An antibody loop at this site on a LuxR family transcriptional regulator faced a mixed chemical problem. Nonpolar side chains on the target's strands and loops lay close to acidic and basic ones, so a binder had to cover the greasy surface without stripping water from charges it could not pair. The binder was a nanobody (VHH) of 125 residues. All structures and binding effects described here were predicted by computer, and none was measured.

Target sequence: MKLAAILAATALFCSAPAFAEKSPLLGSWSVDTASLPVPEEQRPKSVIISFSEAEGGKWHMDVEITLADGTYSHGITTFALDGTLSPASGNPEADLAAARLPAPGVLIVGLSKGGVPGSFRVYAIQPDGDHQIETASYFNPDGTPYTRFNYFIRVK

Starting nanobody: QVQLVESGGGLVQTGGSLRLSCAASGRTFSIYSMGWFRQAPGKEREFVSSINSGGSFKFYANSVKGRFTISRDNAKNTVYLQMNSLKAEDTAVYYCAASHRFDMYIPLDDEYNYWGQGTQVTVSS

Here is the predicted structure of the unmutated complex.
């Protein structure tokens, strides 16, 4: 078989990578507040996480929270997708972030505050395209690991 | 580690006010979410109020909304509970608590790792 056939096959693989299309995580996602593991009186009325594209190949992660008493909070974190440390100046719970998009439907965000390790967050598209799961991983003060997750529903 | 000491409890008439303080020692107060809990004799400890590390998210039990206000001063390593319009049912030992969780848009009562010794609040008619 000639070298020309190999180059044609290589060009086909390069011309349609799944990563060239927009991530299905882009858009707005509402937490299922009824499923939150807290008494109803303590549940937020809404939590909306939105992912959008920013300049330079970065993303915005926009978190809007309406508390049970109607208090509104809005945080924005801007990060690169290559693991570069980024200020999380718009985030009330973190001051540094680092993120990667290892697959179109999977975002990983590491967070810290005041030099203290915070959480790692994984946002993963579910097979139906209309749900995503946020998994948070922490360490307790005694060094034991802790994880939890929340279901999010696409806002149409 | 953080150590927590409550103060400001006492005896007060119905309709009166008290301000509880919780002083924290340790170098990392500003990273903790803080909470107030209370326990009346023969009852389970119950959630009263909480505030996230930055002070932007505040939570209240329905029984205290509109009457109690939580605040914090990170420069003084102190969290406060202003209790107004006090009722007999507010009589309890009040505890300060700290949690190491960062995303406190969900107040998880069973995730508090550090507790003070408590201060007595007694409301009489």

Residues were numbered sequentially along each chain, without an antibody scheme. At the start, the binder's CDR2 loop laid F57 and F59 against target I65, L67 and S73. Its CDR3 loop placed Y105 and I106 on nonpolar residues and paired D103 with target R121 and R148. Each trial made substitutions in the baseline, meaning the best nanobody so far.

## Trial 1: S53T, G54R and F57V

Predicted affinity decreased with S53T, G54R and F57V in CDR2. Binder S53 had hydrogen-bonded to target E93 and K113, G54 had grazed K113, and F57 had covered target I65 and S73. The variant could not be placed reliably. An arginine near a lysine and the loss of an aromatic ring were both plausible costs, but they were not separated.

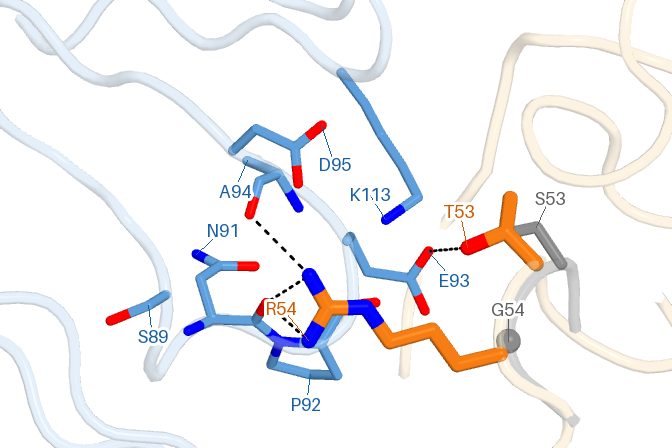
G54R and S53T are shown with old side chains in gray, new ones in orange and target residues, including P92, E93 and K113, in blue. These views use one predicted model apiece and draw its polar contacts as dashes; a bond that most other predictions lack is treated as absent in the text.

## Trial 2: F59E

F59E in CDR2 gave a poorer predicted binder. The phenylalanine had rested on target L67, and the glutamate variant had no dependable pose. A carboxylate is costly to remove from water, and a leucine probably offered it nothing in return.

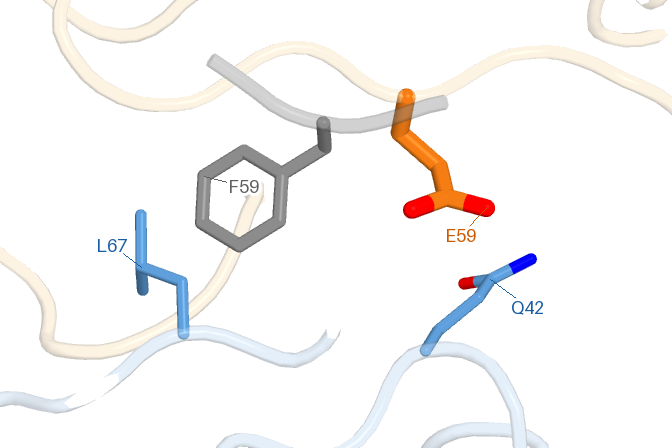
F59E is shown beside target Q42 and L67.

## Trial 3: H100A

With H100A in CDR3, computed binding went up, and the variant became the baseline. Histidine had lain against target N140 and P141, whereas alanine made no lasting contact. Binder F102 gained packing on target K113, while binder D103 lost its salt bridge to target R148. These changes did not readily explain the gain.

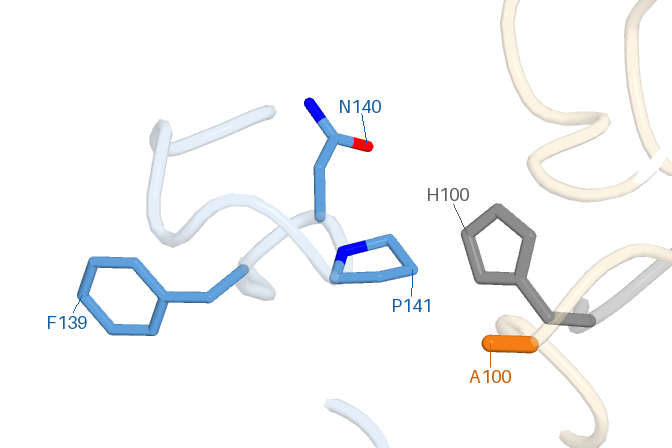
H100A is shown near target F139, N140 and P141.

## Trial 4: F102Y

The CDR3 substitution F102Y was expected to reduce affinity. The phenyl ring had sat among target E93, S112, K113, P117 and G118, and no trustworthy pose emerged for tyrosine. These close surroundings may have lacked room for an added hydroxyl.

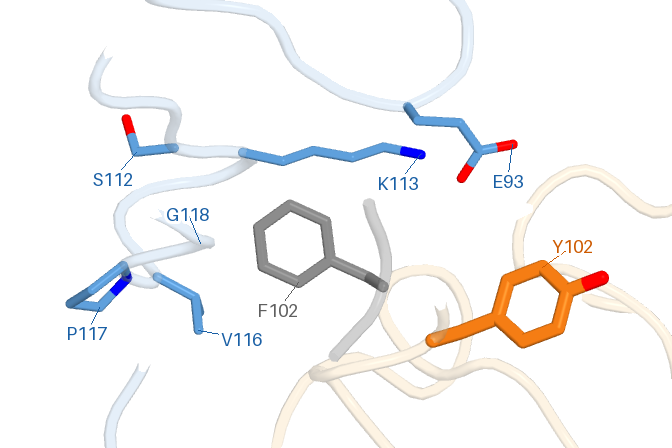
F102Y is laid onto the earlier design's pose, among target E93, S112, K113, P117 and G118.

## Trial 5: F57Y and Y105K

Combining F57Y in CDR2 with Y105K in CDR3 lowered predicted affinity. Binder F57 had covered target I65, L67 and S73, while Y105 had only brushed target V47, I65 and N150. The new pose was uncertain. Both substitutions brought more polarity to largely nonpolar surface, so either could have been responsible.

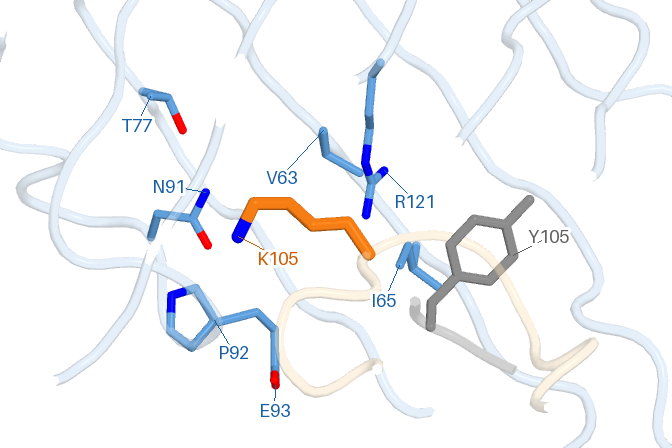
Y105K is laid onto the earlier design's pose, near target V63, I65, E93 and R121.

## Trial 6: Y105W, D110E and N113H

Y105W, D110E and N113H, all in CDR3, increased predicted affinity and were carried forward. Tryptophan packed against target P44, V47 and I65, where tyrosine had made only glancing contacts. Binder H113 kept the packing on target P141 and added a hydrogen bond to target N140, while position 110 still only skimmed target Y146. Fuller nonpolar coverage and the new bond were likely contributors, though neither was tested alone.

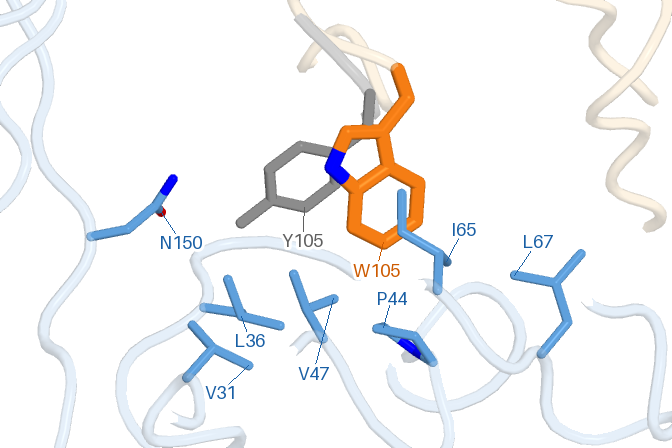
Y105W is shown with target L36, P44, V47 and I65.

## Trial 7: S50Y

Computed binding went down with S50Y in CDR2. Serine had lightly touched target Q42, but the larger tyrosine found no steady partner. Binder N62 lost its contacts with target E41, and binder W105 exchanged target I65 for N150. The extra bulk seemed to disturb its neighbours without adding contact of its own.

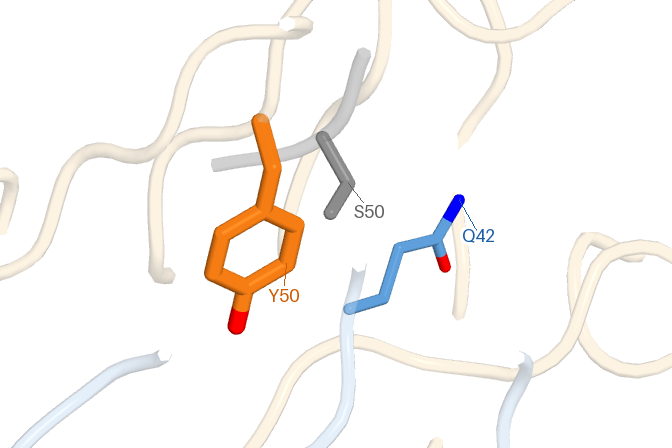
S50Y is shown beside target Q42.

## Trial 8: G54D and F102G

G54D in CDR2 and F102G in CDR3 together made a better predicted binder, which became the baseline. Binder D54 only grazed target P92, and G102 gave up the ring's packing on target S112, K113, V116, P117 and G118. The pose shifted, with binder S33 now hydrogen-bonding to target E93 and framework K65 meeting target D69. Removing the ring may have let the nanobody settle differently, but the aspartate's share remained unknown.

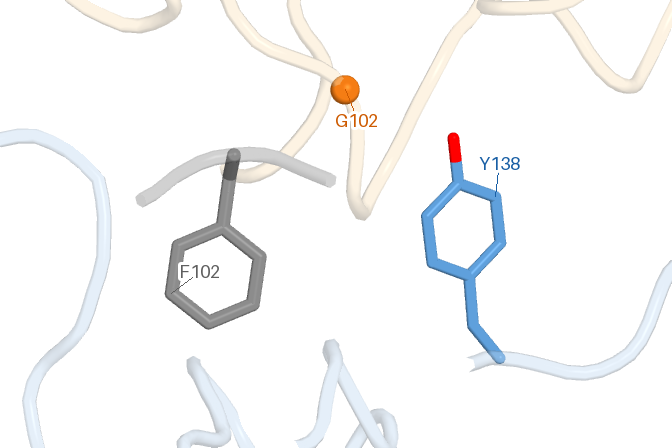
F102G is shown near target Y138, with the old binder laid onto the new pose.

## Trial 9: F57Y, I106K and Y114S

With F57Y in CDR2 and I106K and Y114S in CDR3, predicted affinity decreased sharply. In a shifted pose, binder Y57 hydrogen-bonded to target S73 and kept L67, but lost I65 and T71. Binder I106 had leaned on target R148, whereas lysine hardly reached target P37, V38 and P39. Binder S114 lost the tyrosine's contact with target P141. Thinner packing at all three positions probably outweighed the new hydrogen bond.

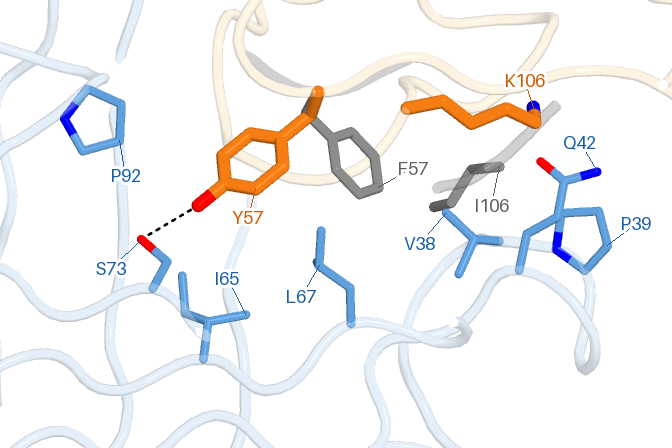
F57Y and I106K are shown with target V38, P39, I65, L67 and S73, the old binder laid onto the new pose.

## Trial 10: F59L

F59L in CDR2 was expected to enhance affinity and was retained. Leucine lay against target L67, as phenylalanine had. Binder M104 gained packing on target E93, while binder N52 lost its hydrogen bond to that residue. Taken with F59E, this suggested that the position needed nonpolar character but no ring. The contacts left leucine's advantage unclear.

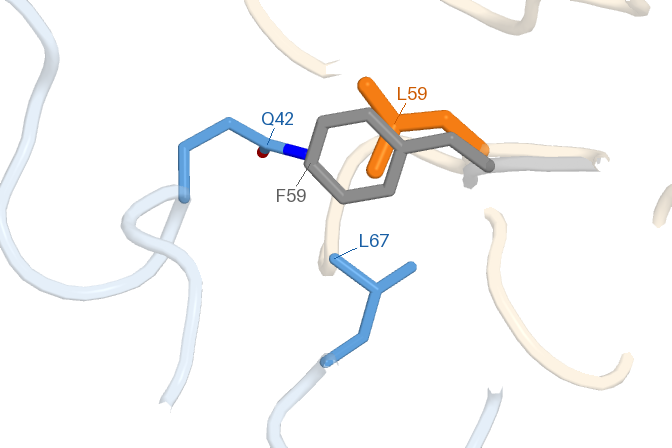
F59L is shown next to target Q42 and L67.

## Trial 11: L59F and M104L

The reversal L59F, joined by M104L in CDR3, brought computed binding down. Position 59 stayed on target L67. Methionine had reached target I65, P92 and E93, but L104 held no steady contact. A shorter, branched chain may have fitted less well, although undoing F59L could itself have accounted for the decrease.

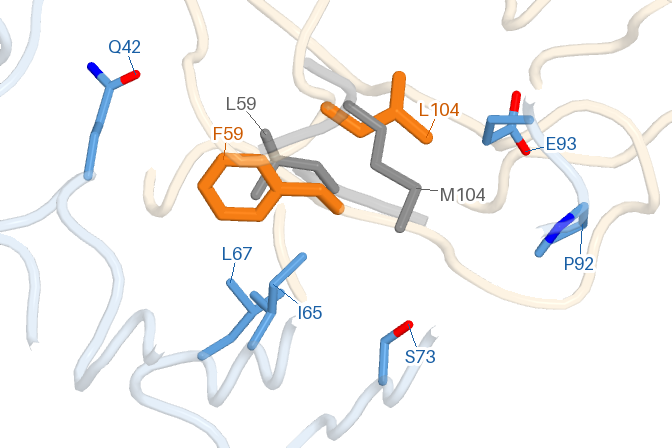
M104L and L59F are shown with target I65, L67, P92 and E93.

## Trial 12: P107F

P107F in CDR3 produced a much poorer predicted binder. Proline had touched target V38, whereas phenylalanine occupied target P44, I65 and L67. The pose moved, and binder F57 lost both I65 and L67. The new ring apparently competed for surface that was already covered, and losing proline may also have loosened the loop.

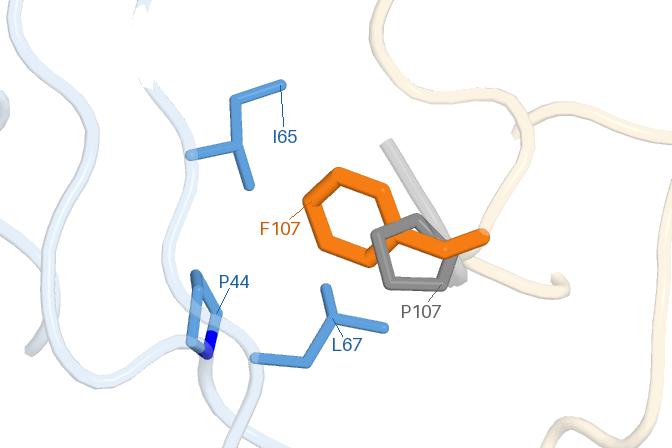
P107F is shown with target P44, I65 and L67, the old binder laid onto the new pose.

## Trial 13: F57L

Predicted affinity fell with F57L in CDR2. Leucine kept the contacts with target I65, L67, T71 and S73 but missed Y72, and framework K65 lost a salt bridge to target D69. As the only substitution made alone at this position, it gave the clearest hint that a broad, flat ring suited this strand surface.

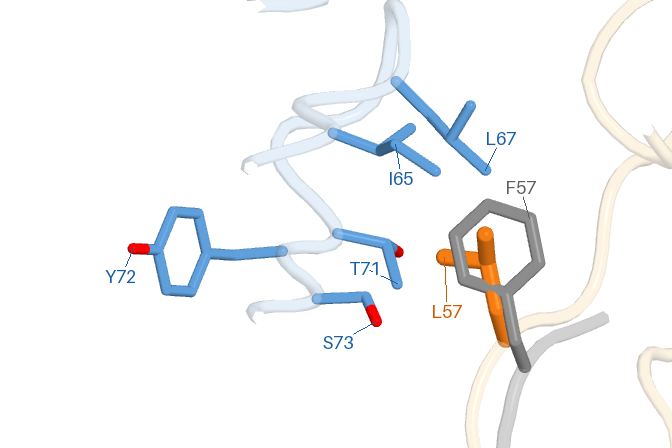
F57L is shown against target I65, L67, T71, Y72 and S73.

## Trial 14: D109E

After D109E in CDR3, computed binding went up, and the substitution was kept. Neither acid made steady contact with the target. Elsewhere, binder I106 gained target L36 and V38 and framework F47 regained target Q42, while binder P107 and L108 left V38. The effect was presumably indirect, through an adjustment of the loop.

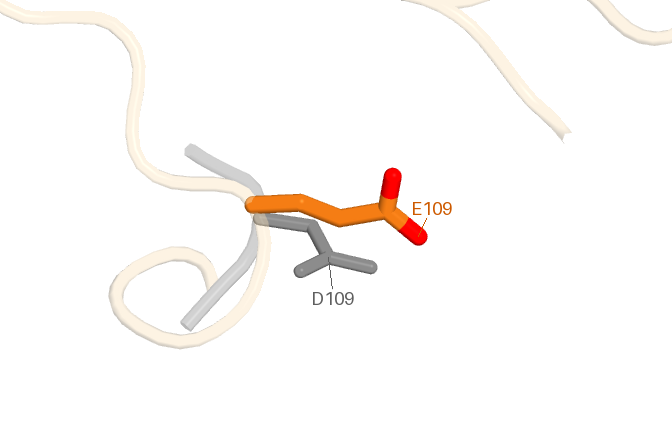
D109E is shown with no target residue close enough to be drawn.

## Trial 15: I106P

I106P in CDR3 was expected to reduce affinity greatly. Isoleucine had covered target L36 and V38, and proline kept no stable contact. Binder R101 also lost its hydrogen bond to the backbone of target P117. Proline has less reach and constrains the main chain, so it probably both uncovered the patch and distorted the loop.

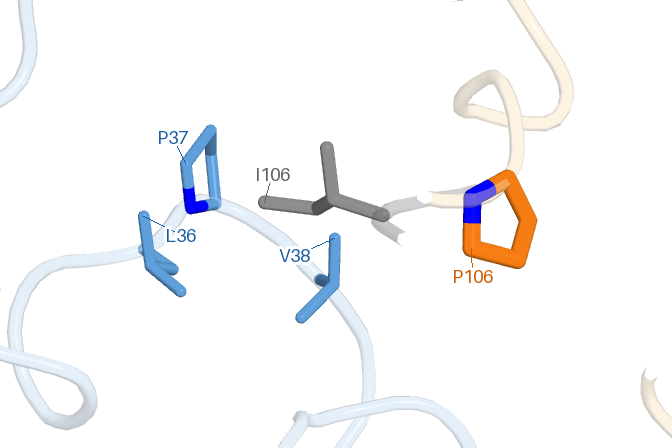
I106P is shown beside target L36, P37 and V38.

## The resulting design

The best design came from trial 14 and was a far better predicted binder than the start, with a confidently modelled interface. It carried G54D, F59L, H100A, F102G, Y105W, D109E, D110E and N113H.

Final nanobody: QVQLVESGGGLVQTGGSLRLSCAASGRTFSIYSMGWFRQAPGKEREFVSSINSDGSFKLYANSVKGRFTISRDNAKNTVYLQMNSLKAEDTAVYYCAASARGDMWIPLEEEYHYWGQGTQVTVSS

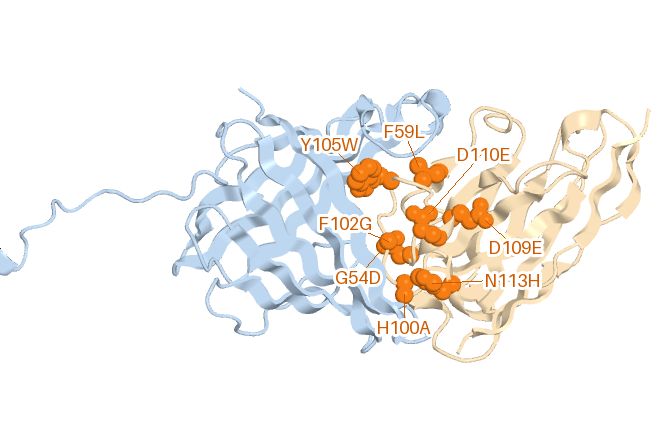
The whole final complex is shown with the target in pale blue, the binder in pale orange and the side chains that differ from the start as orange spheres.

The predictions favored nonpolar coverage of target L36, V38, P44, V47, I65 and L67. On the binder, this meant phenylalanine at 57, leucine at 59 and isoleucine at 106. Methionine at 104 and tryptophan at 105 completed the patch, though neither was tested alone.

Polar partners surrounded this core in the model. Binder D103 paired with target R121 and R148, binder E111 with target R148, and binder K65 with target D69. Hydrogen bonds joined binder R101 to the target backbone, binder E110 and E111 to target Y146, and binder H113 to target N140. Most of these positions were never varied.

The predictions also favored alanine at binder position 100, glutamate at 109 and, in company with D54, glycine at 102. They disfavored aromatic bulk at 50 and 107, tyrosine at 102 and proline at 106. They likewise ran against charge in the nonpolar core, as seen with glutamate alone at 59 and suggested by the combinations that placed lysine at 105 or 106.